# Tuning a nanobody against a HicB family antitoxin

The starting design is a 119-residue nanobody that sits against a helix of its target, a type II toxin-antitoxin system HicB family antitoxin from Lactobacillaceae. All structures and binding outcomes here are computed predictions, with no measurements behind them.

Target sequence: MTQDQILVYPTIFEKNTDDPSGYYYTVTSPNIDGMVTEGTTRAEAALMAVDAIATMLDGEVYPPAQDPSDWQLAANESIVTLPLT

Starting design: QVQLVESGGGLVQAGGSLRLSCAASGYPFSTLVMGWYRQAPGKERELVAGITSIIGYTYYADSVKGRFTISRDNAKNTVYLQMNSLKPEDTAVYYCAALKYGYGLYRYWGQGTQVTVSS

Computed backbone of the complex, before any changes:
Amino acid sequence: MTQDQILVYPTIFEKNTDDPSGYYYTVTSPNIDGMVTEGTTRAEAALMAVDAIATMLDGEVYPPAQDPSDWQLAANESIVTLPLT
Amino acid sequence: QVQLVESGGGLVQAGGSLRLSCAASGYPFSTLVMGWYRQAPGKERELVAGITSIIGYTYYADSVKGRFTISRDNAKNTVYLQMNSLKPEDTAVYYCAALKYGYGLYRYWGQGTQVTVSS
Repeated sequence: MTQDQILVYPTIFEKNTDDPSGYYYTVTSPNIDGMVTEGTTRAEAALMAVDAIATMLDGEVYPPAQDPSDWQLAANESIVTLPLT
Repeated sequence: QVQLVESGGGLVQAGGSLRLSCAASGYPFSTLVMGWYRQAPGKERELVAGITSIIGYTYYADSVKGRFTISRDNAKNTVYLQMNSLKPEDTAVYYCAALKYGYGLYRYWGQGTQVTVSS
């Protein structure tokens, strides 16, 4: 019997101002080694990050979600928890 | 190179419905993140709805949640936007977009289709 499962991962959104056309966001996560993507709005960056995580974990054992409350963030960084289900 | 062709725009009365379609070619469609953006006169282009490639996760802007539905048909290389309960503030040019990440984010745009909602 299949049960509904909510799978979420904390990520770090870094706002970058070095692009000539304005801001962009880079998304990484200490929870998902090697995951990186970007977007020019937070919504676009979130969409791309969900896709990147799902792609990297396809066929893999899903790591447990970490608690990001003690992650050290720079001034241009924020935590965004992203659902995969 | 990804080519995108939108269809389904037009004039509709407030409260009405439209379904937009976007046919993609030139790249493996099932690997693309697809989105619908819109741009009203004097405003910046905004992401209205998106759908991821593998798990089909969907995103909606707050202004359209519960009214708009994005879906994809990988067998037809097509993404759809079902727009219900349309309001005059939904009036815009709607653009299909394909997104992929490699040495950066690449966006490919359709020509756009006009949606006009009369009060």

Numbering runs sequentially along each chain, without an antibody scheme.

The binder's Val33, in the CDR1 loop, rests on Leu47, Met48 and Asp51 of the target helix. In CDR2, Ser53 hydrogen-bonds to target Asp51. In CDR3, Tyr101 lies along target Val36, Thr37 and Glu38, while Arg107 forms a salt bridge with target Glu44. Each round tests replacements on the best design so far, called the reference.

## Round 1: Leucine 99 to tryptophan

Per the model, binding moves upward from the starting design after changing leucine 99 to tryptophan.

In CDR3, the leucine touches only target Met48, whereas the broad indole ring also reaches Glu44 and Leu47. Covering more of the helix may explain the gain, though other contacts shift too: binder Tyr101 leaves target Val36, Thr37 and Glu38 for Ala52. This variant becomes the reference.

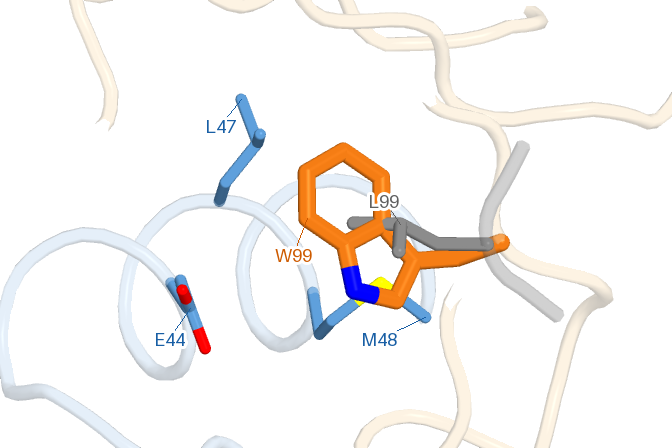
Leucine 99 to tryptophan, with the old side chain gray, the new one orange, and target Glu44, Leu47 and Met48 blue. In every panel, a dashed line is a polar contact in that particular model; the discussion ignores those that don't recur across predictions.

## Round 2: Valine 33 to leucine, serine 53 to phenylalanine

Let's talk about valine 33 to leucine with serine 53 to phenylalanine. The pair badly hurts predicted binding.

Both original residues are small and sit against the target helix, Val33 packing and Ser53 bonding to Asp51. The variant has no reliable placement. Crowding or loss of the serine hydroxyl could be responsible, and neither replacement is kept.

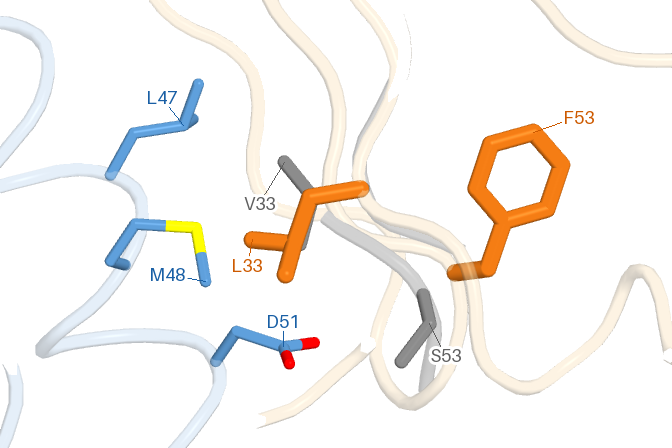
Valine 33 to leucine and serine 53 to phenylalanine, overlaid on the reference pose beside target Leu47, Met48 and Asp51.

## Round 3: Isoleucine 54 to arginine

Consider isoleucine 54 to arginine. Relative to the reference, predicted affinity is sharply lowered.

This CDR2 isoleucine leans on target Thr55 and Asp58. Arginine adds a hydrogen bond to Thr55 but loses Asp58. That bond may not repay the cost of confining a long, charged side chain. Isoleucine stays.

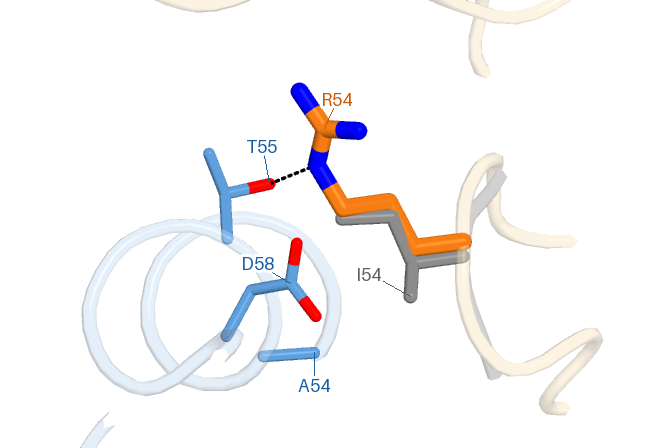
Isoleucine 54 to arginine, with target Ala54, Thr55 and Asp58.

## Round 4: Tyrosine 57 to glutamine

Benchmarked against the reference, the tyrosine 57 to glutamine variant ranks higher for predicted binding.

The CDR2 tyrosine lies against target Leu47, Val50 and Pro83. Glutamine keeps Val50, reaches Leu84 and Thr85, and hydrogen-bonds to the backbone of Pro83 and Thr85. An amide can both donate and accept hydrogen bonds, which plausibly suits the available backbone at this end of the target chain. Gln57 is carried forward.

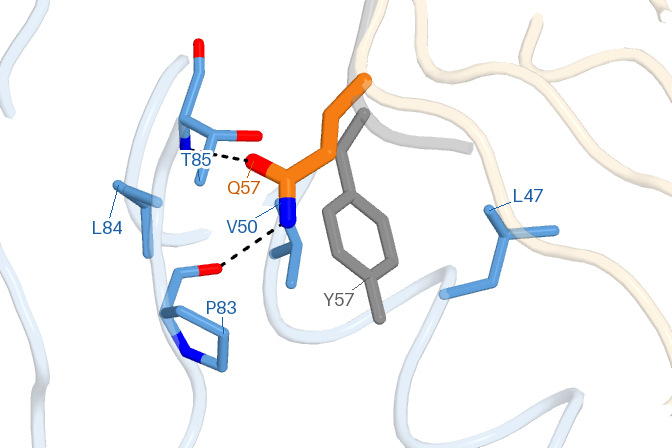
Tyrosine 57 to glutamine, with target Leu47, Val50, Pro83, Leu84 and Thr85.

## Round 5: Isoleucine 54 to arginine, tyrosine 106 to isoleucine

Changing isoleucine 54 to arginine and tyrosine 106 to isoleucine is predicted to make the nanobody bind far worse.

Ile54 now touches only target Thr55; arginine hydrogen-bonds to it and forms a salt bridge with Asp58. Position 106, in CDR3, has no lasting target contact either way. Among other shifts, binder Ile55 loses target Leu84, and binder Leu105 trades target Tyr24 and Gly39 for Met48. Round 3 makes arginine the likelier cause. The reference stands.

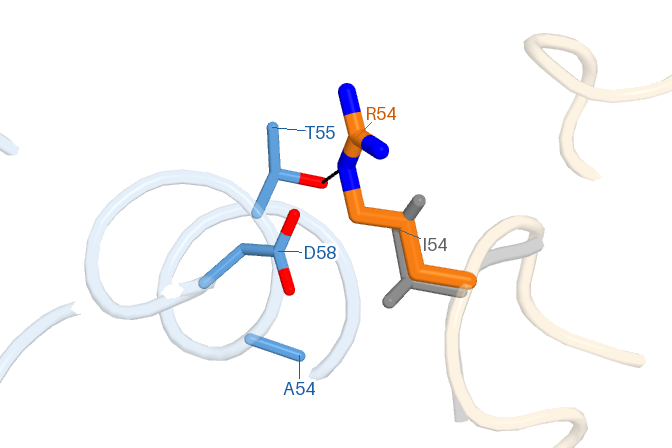
Isoleucine 54 to arginine, beside target Ala54, Thr55 and Asp58.

## Round 6: Isoleucine 54 to arginine

With isoleucine 54 to arginine alone, now alongside Gln57, modelled binding moves steeply downward from the reference.

Arginine preserves isoleucine's contact with target Thr55 and adds a salt bridge to Asp58, so the contacts do not explain the drop. Pairing charges means stripping water from both, which may cost more than it returns here. The replacement is dropped.

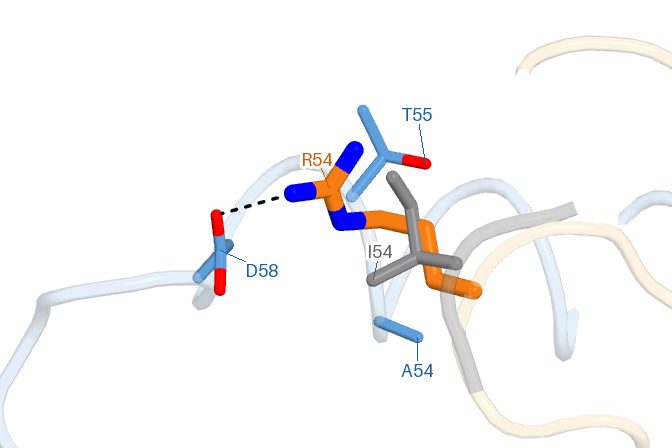
Isoleucine 54 to arginine, near target Ala54, Thr55 and Asp58.

## Round 7: Tryptophan 99 to leucine, tyrosine 106 to isoleucine

Let's talk about tryptophan 99 to leucine with tyrosine 106 to isoleucine. Together they help predicted binding.

Leu99 holds target Glu44 and Met48 but gives up Leu47, and position 106 still makes no steady contact. Binder Tyr101 returns from target Ala52 and Thr55 to Val36, Thr37 and Glu38. Since tryptophan helps in round 1, the gain may reflect how the whole loop settles, and neither replacement can take sole credit. Both enter the reference.

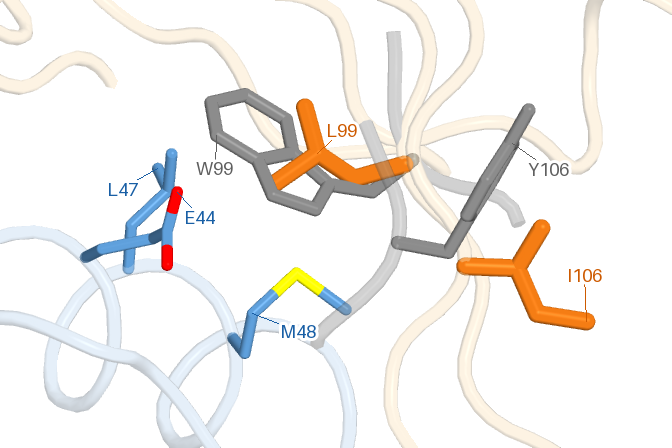
Tryptophan 99 to leucine and tyrosine 106 to isoleucine, with target Glu44, Leu47 and Met48.

## Round 8: Serine 53 to asparagine, isoleucine 55 to threonine

Consider serine 53 to asparagine plus isoleucine 55 to threonine. Computed affinity falls far below that of the reference.

In the reference, Ser53 bonds to target Asp51, and Ile55 makes nonpolar contact with target Ala54 and Leu84. No dependable complex emerges for the variant. Asparagine may fit poorly, and the smaller, polar threonine may cover that greasy patch less well. Neither is retained.

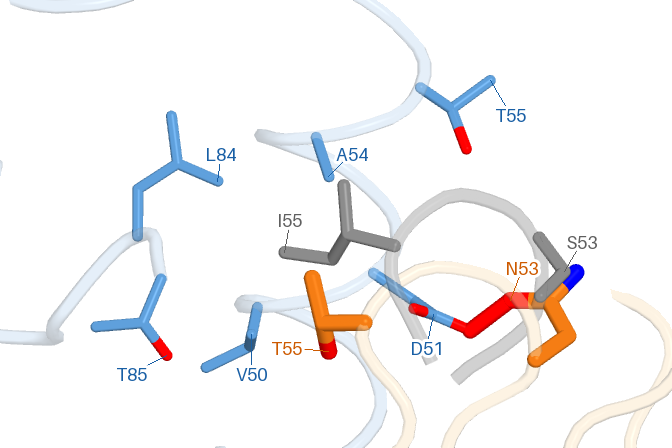
Serine 53 to asparagine and isoleucine 55 to threonine, with target residues including Asp51, Ala54 and Leu84.

## Round 9: Glutamine 57 to glutamate

Set against the reference, the glutamine 57 to glutamate variant ranks far lower for predicted binding.

Glutamate has nearly the same shape, but it is negatively charged and cannot donate the amide's hydrogen bonds. That probably spoils the pairing with the backbone of target Pro83 and Thr85, although the variant's placement is too uncertain to confirm it. Glutamine stays.

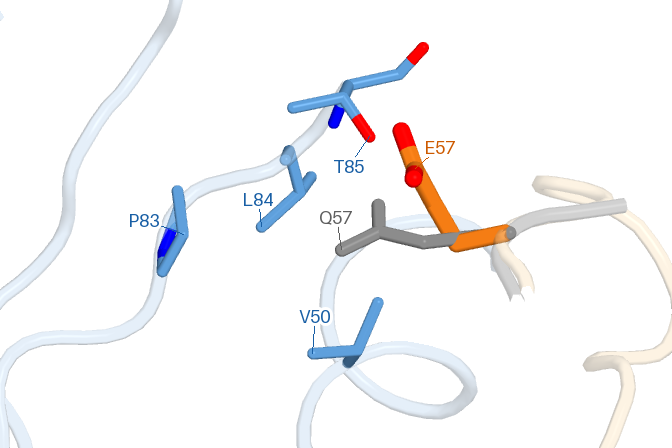
Glutamine 57 to glutamate, overlaid on the reference pose beside target Val50, Pro83, Leu84 and Thr85.

## Round 10: Glycine 102 to serine, glycine 104 to arginine

Changing glycine 102 to serine and glycine 104 to arginine makes the nanobody bind better in the model.

The contacts offer little explanation. Before and after, position 102 has no stable partner and position 104 only grazes target Glu38, while binder Leu105 loses target Glu44. Replacing glycines might stiffen CDR3, or the positive charge might complement an acidic surface. Both replacements are carried forward.

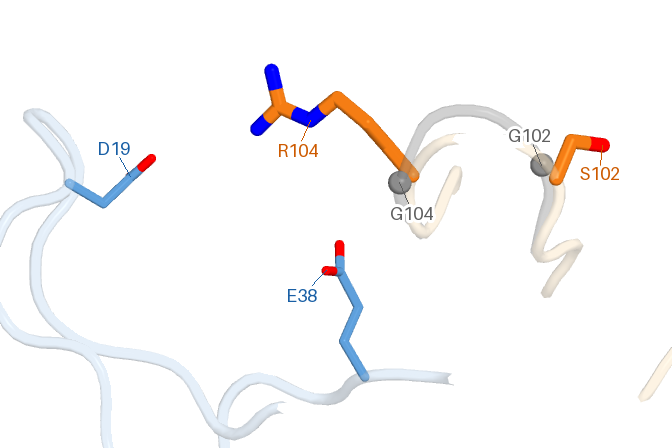
Glycine 102 to serine and glycine 104 to arginine, with target Asp19 and Glu38.

## Round 11: Serine 53 to asparagine

Per the model, serine 53 to asparagine sends binding sharply downward from the reference.

The backbone hydrogen bond to target Asp51 survives, but the side-chain bond disappears. A short hydroxyl appears to meet this carboxylate in a way the longer amide cannot, which could also account for round 8. Serine remains.

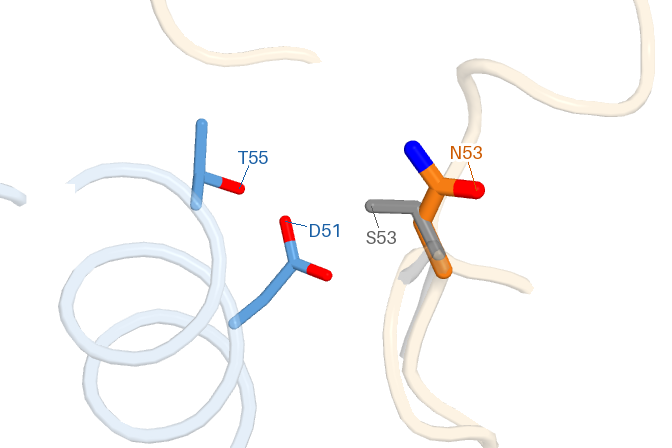
Serine 53 to asparagine, with target Asp51 and Thr55.

## Round 12: Glutamine 57 to tyrosine, arginine 104 to glycine

Let's talk about glutamine 57 to tyrosine with arginine 104 to glycine. The combination hurts predicted binding.

Tyrosine rests on target Val50 and Pro83 without glutamine's bonds to the backbone. Position 104 brushes target Glu38 in either form. The lost bonds fit the lesson of round 4, though removing the charge may also contribute. The reference is unchanged.

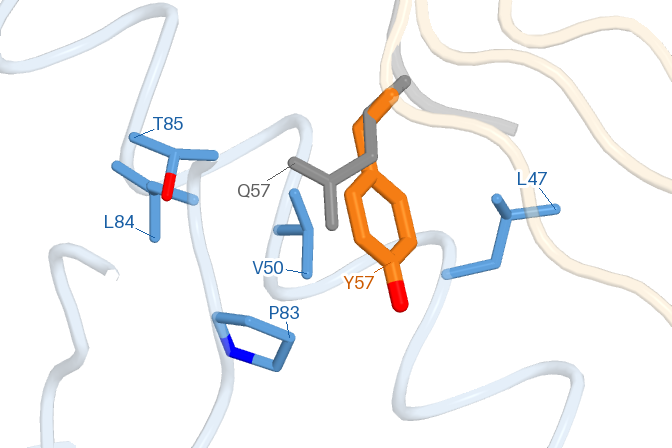
Glutamine 57 to tyrosine, with target Leu47, Val50, Pro83, Leu84 and Thr85.

## Round 13: Threonine 52 to leucine

Consider threonine 52 to leucine. Relative to the reference, expected affinity is greatly lowered.

This CDR2 threonine nestles against target Val50 and Asp51. With leucine, the model finds no convincing arrangement. The larger side chain may push the loop off the helix, taking neighboring Ser53 with it. Threonine is kept.

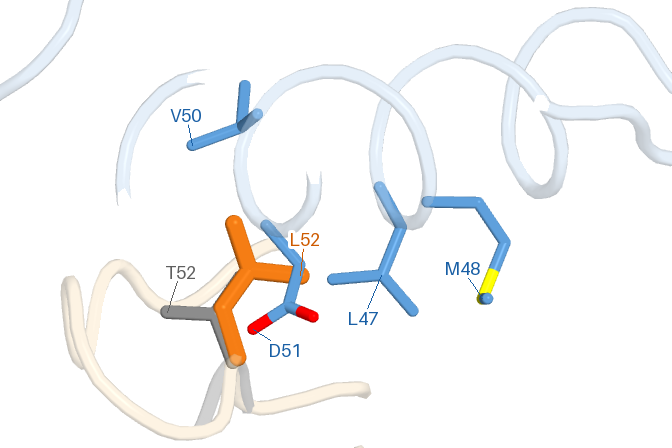
Threonine 52 to leucine, overlaid on the reference pose beside target Leu47, Met48, Val50 and Asp51.

## Round 14: Glycine 50 to isoleucine, arginine 107 to tyrosine

Benchmarked against the reference, glycine 50 to isoleucine with arginine 107 to tyrosine ranks far lower for predicted binding.

Gly50, in CDR2, just skims target Leu47, while Arg107 hydrogen-bonds to target Thr40 and pairs with Glu44. The variant cannot be placed with confidence. Tyrosine cannot form that salt bridge, and isoleucine adds bulk near the helix, so either could be responsible. Both are discarded.

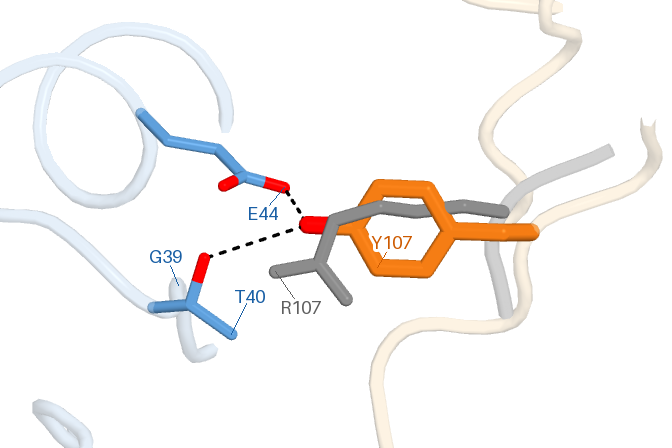
Arginine 107 to tyrosine, with target Gly39, Thr40 and Glu44.

## Round 15: Isoleucine 54 to tyrosine, tyrosine 101 to histidine

Changing isoleucine 54 to tyrosine and tyrosine 101 to histidine is predicted to make the nanobody bind much worse.

Position 54 trades target Thr55 for Ala54 and Asp58, hydrogen-bonding to Asp58 and, through its backbone, to Asp51. His101 gives up tyrosine's packing along target Val36 to Glu38, bonds to Thr37 and Asp51, and touches Met48 and Ala52. Binder Arg104 gains salt bridges with target Asp19 and Glu38. The new polar contacts may fail to compensate for the lost packing. The reference holds.

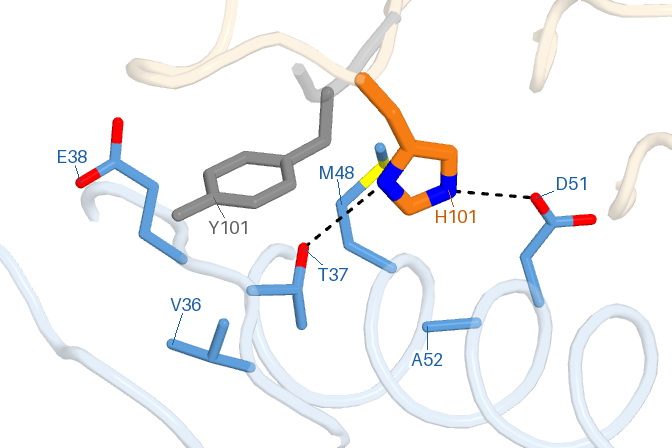
Tyrosine 101 to histidine, with target Val36, Thr37, Glu38, Met48, Asp51 and Ala52.

## Round 16: Glycine 50 to serine

After glycine 50 to serine, modelled binding moves far below the reference.

Glycine makes only glancing contact with target Leu47, yet serine leaves the complex without a trustworthy pose. There may be no room for a side chain, or the backbone may need glycine's flexibility. Either reading also fits round 14. Glycine stays.

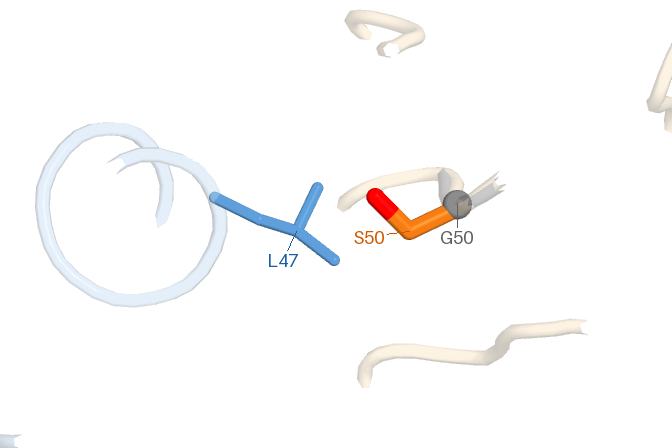
Glycine 50 to serine, overlaid on the reference pose beside target Leu47.

## What this target wants

The best design comes from round 10 and ranks far above the start for predicted binding, with a confidently modelled interface. It differs from the start by Gln57, Ser102, Arg104 and Ile106.

Final design: QVQLVESGGGLVQAGGSLRLSCAASGYPFSTLVMGWYRQAPGKERELVAGITSIIGQTYYADSVKGRFTISRDNAKNTVYLQMNSLKPEDTAVYYCAALKYSYRLIRYWGQGTQVTVSS

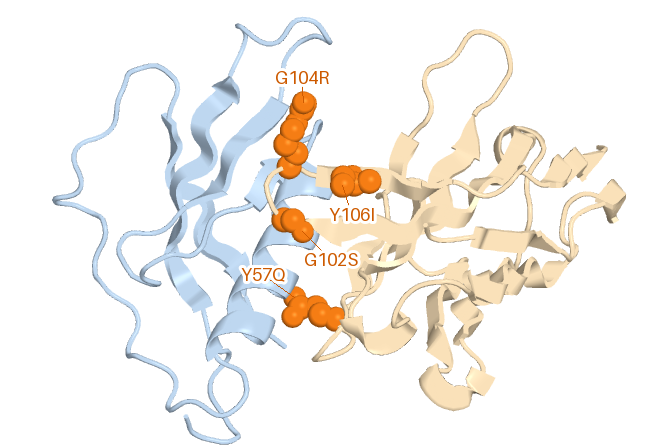
The final complex, with the target pale blue, the binder pale orange, and side chains that differ from the start as orange spheres.

The predictions favor small binder residues against the target helix: glycine at 50, threonine at 52, and serine at 53 to bond with target Asp51. At binder position 57, they favor a neutral amide that pairs with the backbone of target Pro83 and Thr85.

Around these, binder Val33, Ile54, Ile55, Leu99 and Leu105 supply nonpolar packing, Tyr101 covers the target's strand, and Tyr37 and Arg107 engage target Glu44. Most of these are not tested individually, and position 99 can accommodate leucine or tryptophan. Ser102, Arg104 and Ile106 are favored as parts of paired replacements, with little direct contact.

The predictions argue against extra bulk at binder positions 50, 52 and 53, arginine at 54, and glutamate at 57. They favor preserving the close fit along the helix, even when a replacement offers a new hydrogen bond or salt bridge.